The target is 2-aminomuconate deaminase from Actinomycetes: MSKRWNPGTVAGPVGRYSHLAQIPADHELVVVAGQIGARPDGTLAGPDAEAQTREALANIERLLAAAGAGPEHLVKVFSMVAGTEHLAGFRAASGDVLSRWFPESDWPPQSLIVVSALAKPELAVEIEAMAAVPR

The starting binder is a nanobody: EVQLVESGGGLVQPGGSLRLSCAASGFKFDDYIMSWVRQAPGKGLEWVATITALSRYIDYVDSVKGRFTISRDNAKKSLYLQMNSLRAEDTAVYYCAKYNIRRGYFASRGQGTLVTVSS

Backbone model:
């Protein structure tokens, strides 16, 4: 299982993330393409960032499971939010889901950026990830 | 050597309950996603349920949702399936399965345990 930790040589985390995650030698890296808030049938989960974030994270769960992994195998998450007006909805959904995924606060490293737009104007969020899966 | 030993099968009437167990050895059980799969007479393997290494994600095939509960005890290296409200269509050999990234979900499984639901 991948370890997560926060060296004292930099400022402590100010959110739900760790500074470092280990990929053990007996694990393989699996990269998850950016997920939008589309349901498995291709329909968008809703117009707002909260609904789209919940579905994007659910898509990450589904893809992890298909690769023999769960949220506990995540070693990196990278989130893109289309405009600052969507941050509140993104934070509400991601906070709820990450609290369920990491009940011991063992968060993977994360990045969050705000962009001017995603591939289509109705998309509020896109989330990609990396996982370490045991061989 | 990876070993998976299923137990707890038997004959039960429709509406009854059974609890299956799987004892695991020969690998770091706590690192792996685990699944139950089943094979009805004359049929192929069907995925039933999956639980992640620390139980942080659980999923079921639609036909068993609300009736079956997958669980694990990492200290005991054991996987469980609580089966309630059993139906004739649940009759199958049930296998405990370990994921292998190179061979897929069901390449490593035990001998199975037979569940017969008979009215």
């Amino acid at each position: 299982m991948s370890k997560r930790w926060n060296p004292g040589t930099v400022a402590g985390p100010v959110g739900r993330y760790s500074h470092l995650a280990q990929i053990p030698a007996d694990h393989e890296l699996v990269v998850v393409a950016g997920q939008i808030g589309a349901r498995p049938d291709g329909t968008l989960a809703g117009p707002d960032a909260e609904a789209q974030t919940r579905e994007a994270l659910a898509n990450i769960e589904r893809l992890l499971a298909a690769a023999g992994a769960g949220p506990e195998h995540l070693v990196k998450v990278f989130s893109m939010v289309a405009g600052t007006e969507h941050l509140a909805g993104f934070r509400a959904a991601s906070g709820d889901v990450l609290s369920r995924w990491f009940p011991e606060s063992d968060w993977p490293p994360q990045s969050l950026i705000v962009v001017s737009a995603l591939a289509k104007p109705e998309l509020a969020v896109e989330i990609e990830a990396m996982a370490a899966v045991p061989r | 050597e990876v070993q998976l030993v299923e137990s707890g099968g038997g004959l039960v009437q429709p509406g009854g309950s059974l609890r299956l167990s799987c004892a695991a050895s020969g690998f770091k059980f706590d690192d792996y996603i685990m699944s139950w799969v089943r094979q009805a007479p004359g049929k192929g393997l069907e995925w039933v349920a999956t639980i992640t290494a620390l139980s942080r994600y659980i999923d079921y095939v639609d036909s068993v949702k609300g009736r079956f509960t997958i669980s694990r005890d990492n200290a005991k290296k054991s996987l469980y399936l609580q089966m309630n409200s059993l139906r004739a269509e649940d009759t199958a050999v049930y296998y405990c399965a370990k994921y292998n990234i190179r061979r897929g979900y069901f390449a490593s499984r035990g001998q199975g345990t037979l569940v017969t639901v008979s009215s």

Residues are numbered sequentially along each chain, not by an antibody scheme. The site centres on the target's stretch from E61 to H73, where a small loop, G68 to G70, links two helical segments. The binder's CDR2 gathers around target E72 and reaches D106, CDR1 meets G68 and the terminal P134 and R135, and CDR3 touches A65, A67 and E28, among others.

All structures and shifts in binding here are predictions, not measurements. Each mutant is built from and compared with the parent, the best design so far.

## Mutant 1: Y32->V

In CDR1, Y32 rests against target P134 and R135 and hydrogen-bonds to the R135 backbone. As long as Y32->V is included, the binder is predicted to fall far short of the parent, so the change is dropped. No reliable bound arrangement emerges, but valine may be too short to replace the ring's packing.

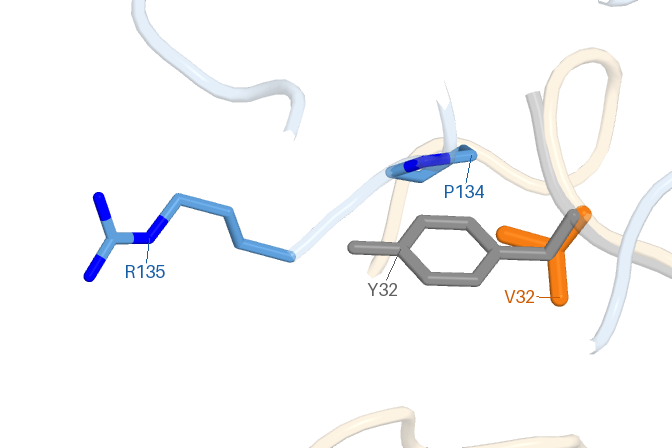
Y32->V beside target P134 and R135, with the old side chain gray, the new one orange and target residues blue. Here and below, any dashes link polar atoms that lie close in one sampled model; the text follows the consensus of the predictions, so the two can differ.

## Mutant 2: Y105->D

Y105 in CDR3 touches target A65 and hydrogen-bonds to its backbone. There is reason to expect that Y105->D makes binding neither stronger nor weaker, and the parent stays. Aspartate finds no lasting contact, which suggests that the tyrosine's contacts are dispensable.

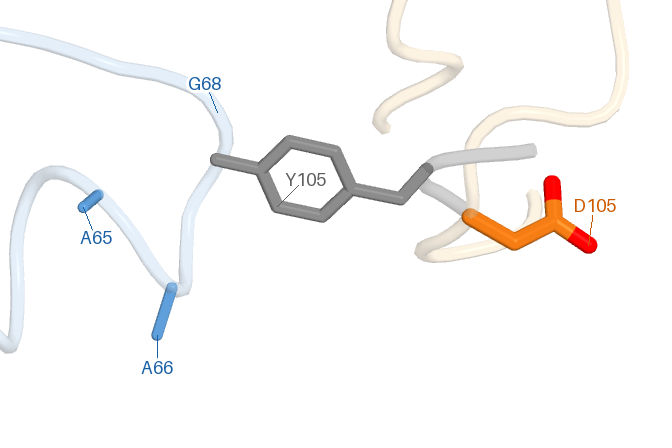
Y105->D near target A65, A66 and G68.

## Mutant 3: Y99->F and Y105->P

These CDR3 tyrosines both hydrogen-bond to the target backbone: Y99 at A67, while lying against A67 and G68, and Y105 at A65. Once Y99->F and Y105->P are introduced, the nanobody is predicted to bind more tightly, and it becomes the parent.

F99 lacks the hydrogen bond but covers target A66, A67 and G68, while P105 makes no stable contact. A nonpolar ring may suit these small residues, and proline may stiffen the loop, but this mutant cannot separate the two effects.

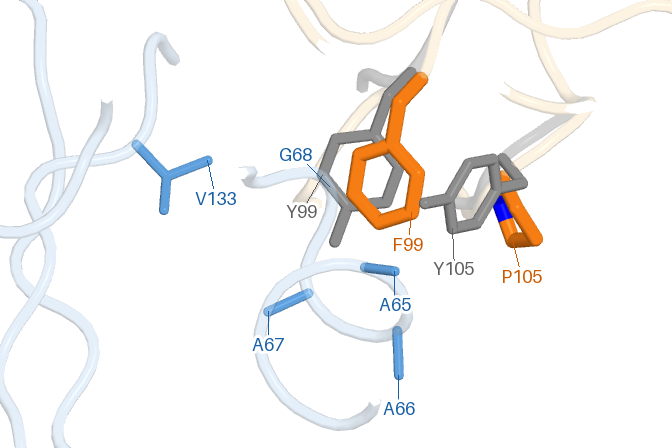
Y99->F and Y105->P with target A65 to G68 and V133.

## Mutant 4: T52->S

T52 in CDR2 sits against target G70 and hydrogen-bonds to E72. The T52->S variant shows better predicted binding and is carried forward.

Serine keeps the hydrogen bond and gives up the G70 contact, while target P71 now touches binder R56 instead of Y57. Removing a methyl group may let CDR2 settle more comfortably.

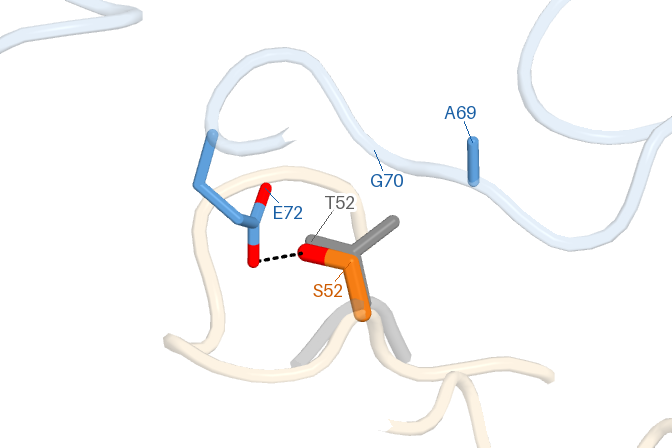
T52->S beside target A69, G70 and E72.

## Mutant 5: D31->T

D31 in CDR1 hydrogen-bonds to the target's M1 backbone, touches P134 and lies near the like-charged D26. Its own backbone bonds to target H73. With D31->T, modelled binding is essentially unaffected, and the parent stays.

Threonine retains the H73 and P134 contacts. Losing the M1 bond may offset any relief from charge repulsion, or both may matter little.

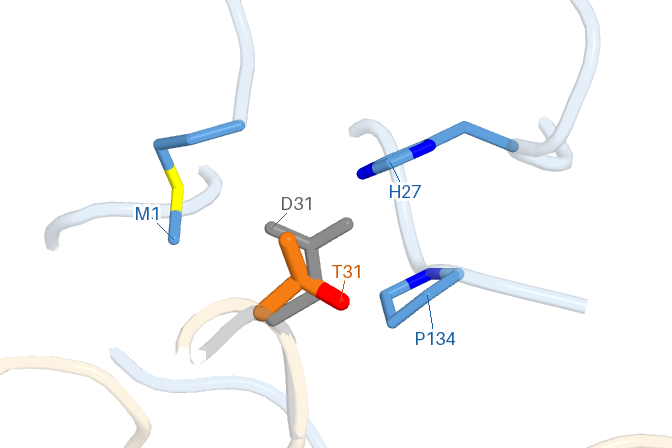
D31->T with target M1, H27 and P134.

## Mutant 6: R56->Y

R56 in CDR2 lies along target P71, E72 and P103 and forms a salt bridge with D106, despite the nearby positive R4. Introducing R56->Y is expected to lower binding sharply, so arginine stays.

Tyrosine packs broadly, adding target W101 and F102, and hydrogen-bonds to D106. Binder L54 and Y57 also gain contacts. Extra packing apparently cannot replace the charge pair.

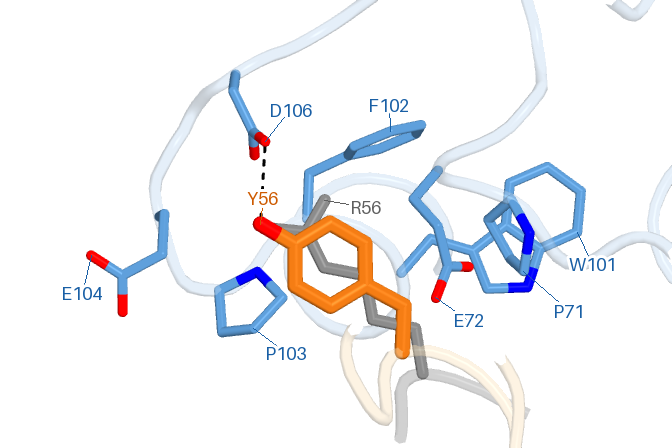
R56->Y among target P71, E72, W101 to E104 and D106.

## Mutant 7: Y32->F

In the current parent, Y32 simply leans on target P134 and R135. With Y32->F included, the binder is predicted to track the parent closely, and the change is not kept. Phenylalanine makes the same contacts, suggesting that the ring matters more than the hydroxyl.

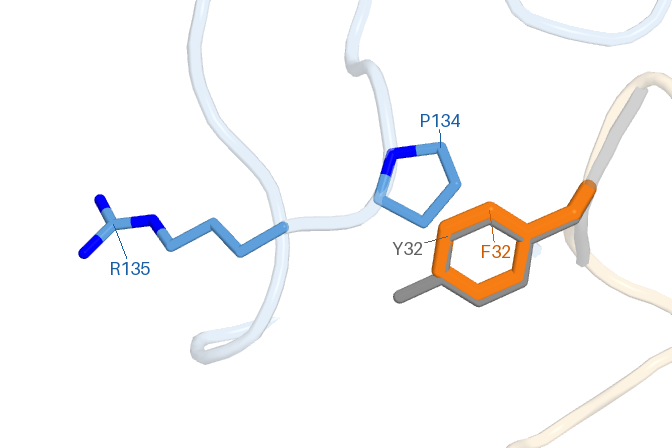
Y32->F beside target P134 and R135.

## Mutant 8: R56->M

Here a flexible, neutral side chain replaces the arginine that pairs with target D106. There is reason to expect that R56->M makes binding much weaker, and the parent stands.

Methionine touches target E72, W101 and P103, and the backbones of binder S55 and M56 bond to E72, though binder A53 loses its packing there. The missing salt bridge is again a likely cause.

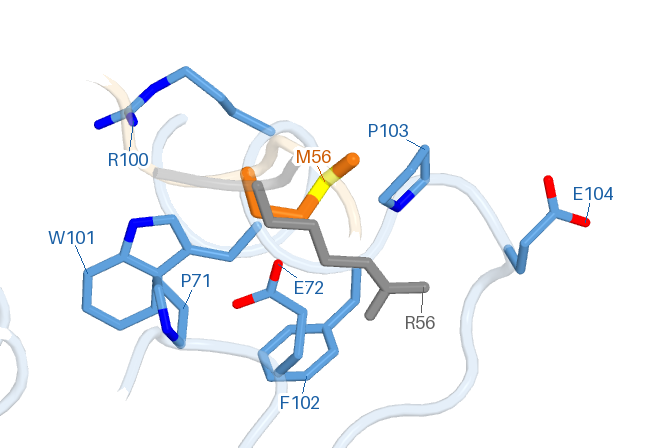
R56->M with target P71, E72 and R100 to E104.

## Mutant 9: D31->Y and Y57->R

Binder D31 contacts target M1, H73 and P134, while Y57 in CDR2 lies on the target helix at E61 and A65. Once D31->Y and Y57->R are introduced, the nanobody becomes a far weaker binder in the prediction, and both are discarded.

The complex is too uncertain for contacts to explain the loss. Added bulk at 31, a charge in place of the ring at 57, or both could be responsible.

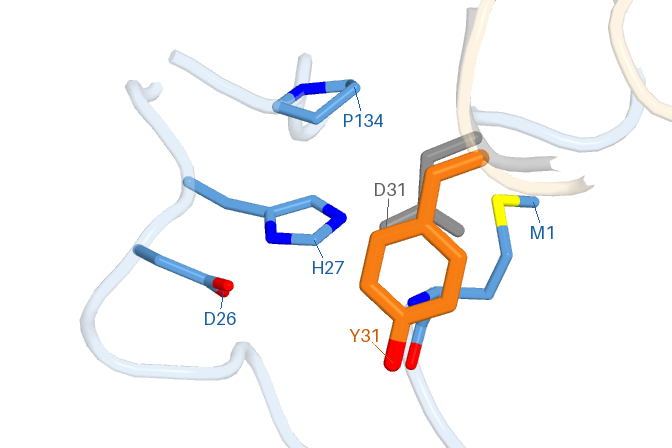
D31->Y near target M1, D26, H27 and P134.

## Mutant 10: Y32->V and R56->K

These changes replace the ring against target P134 and R135 and the arginine paired with target D106. The double variant shows far poorer predicted binding and is set aside.

No dependable binding geometry is found. Because Y32->V alone is already very damaging in the starting design, this says little about whether lysine can serve at 56.

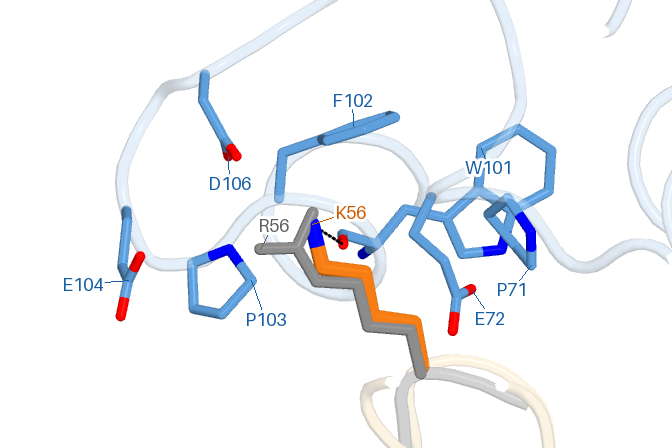
R56->K among target P71, E72, W101 to E104 and D106.

## Mutant 11: Y32->W and L54->K

Binder Y32 meets target P134 and R135, while L54 in CDR2 touches target E72 and bonds to it through the backbone. With Y32->W and L54->K together, computed binding suffers, so neither is kept.

Both new residues preserve these contacts, and binder R56 even gains a salt bridge to target E104. The contacts do not explain the decline, and neither change can be singled out.

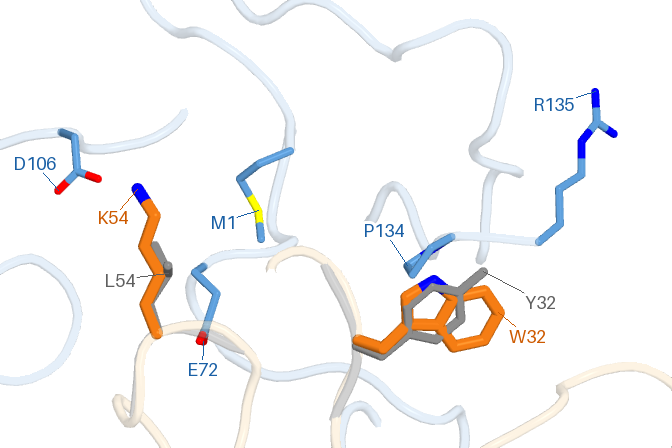
Y32->W and L54->K with target M1, E72, D106, P134 and R135.

## Mutant 12: I33->T

I33 in CDR1 rests on target G68. Introducing I33->T is predicted to raise binding, and this mutant becomes the parent.

Threonine keeps the packing and adds a hydrogen bond to the G68 backbone. Glycine leaves its backbone accessible, so a small hydroxyl-bearing residue probably suits it better than a pure hydrocarbon.

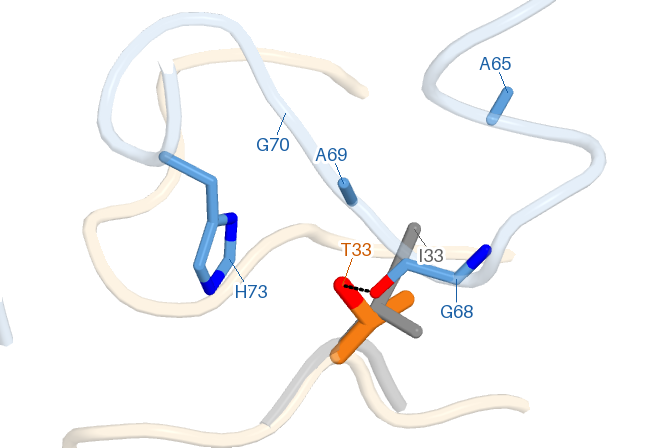
I33->T near target A65, G68 to G70 and H73.

## Mutant 13: F99->Y

This change restores the hydroxyl to the CDR3 ring lying on target A67 and G68. With F99->Y included, the binder is expected to roughly match the parent, which keeps F99.

Tyrosine packs similarly and bonds to the target's A66 backbone, perhaps only repaying the cost of shedding water. This hints that Y105->P contributes to the earlier paired gain, although the surrounding design now differs.

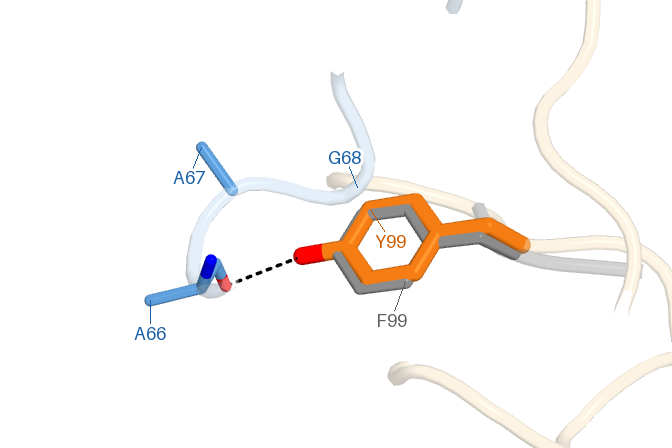
F99->Y beside target A66, A67 and G68.

## Mutant 14: R56->V

A short, branched residue replaces the arginine spanning target P71, E72, P103 and D106. There is reason to expect that R56->V makes binding weaker, so the parent remains.

Valine touches target P71, E72 and W101 but reaches neither P103 nor D106. As with tyrosine and methionine, the lost positive charge is a plausible reason.

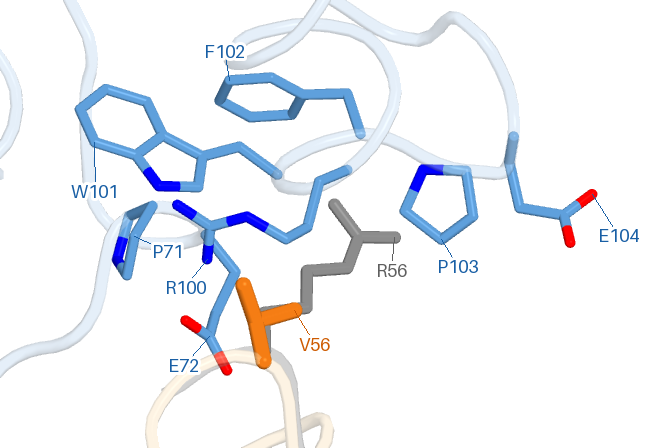
R56->V with target P71, E72 and R100 to E104.

## Mutant 15: R102->Y

R102 in CDR3 forms a salt bridge with target E28 but sits near the positive R135. Once R102->Y is introduced, predicted binding is neither tighter nor weaker, and arginine is retained.

Tyrosine hydrogen-bonds to E28 and lies against both target residues. That packing, with less repulsion, may make up for the salt bridge.

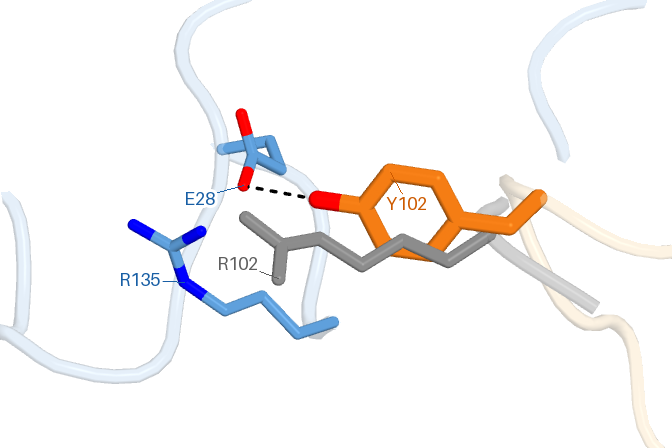
R102->Y beside target E28 and R135.

## What the predictions favor

The best design overall is: EVQLVESGGGLVQPGGSLRLSCAASGFKFDDYTMSWVRQAPGKGLEWVATISALSRYIDYVDSVKGRFTISRDNAKKSLYLQMNSLRAEDTAVYYCAKFNIRRGPFASRGQGTLVTVSS

It carries I33->T, T52->S, Y99->F and Y105->P. It is predicted to bind far better than the starting nanobody, with a confidently modelled interface.

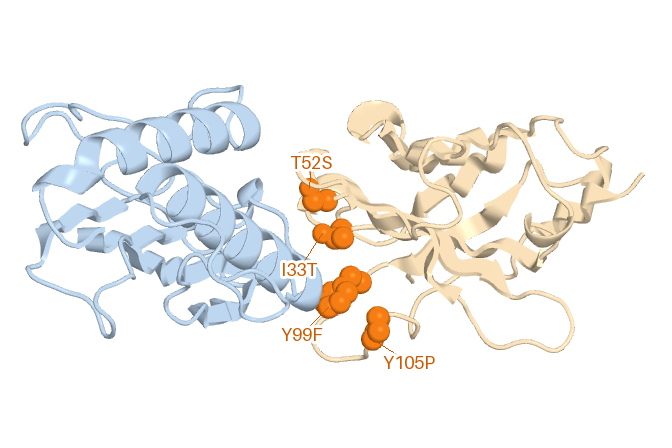
The final complex, with the target pale blue, the binder pale orange and side chains that differ from the start as orange spheres.

The predictions favor small hydroxyl-bearing residues at the centre of the site: binder T33 against the target's G68 backbone, and binder S52 joining the backbones of A53 and L54 around target E72. They also favor an aromatic ring at binder 32, against target P134. Tyrosine and phenylalanine serve about equally there, as they do at binder 99 over target A67 and G68. Binder 105 needs no direct contact, 31 tolerates threonine, and 102 tolerates tyrosine.

Binder 56 is best left as arginine, paired with target D106, since every neutral replacement tried lowers predicted binding, even with broader packing. The predictions also argue against valine at 32, against D31->Y combined with Y57->R, and against Y32->W combined with L54->K.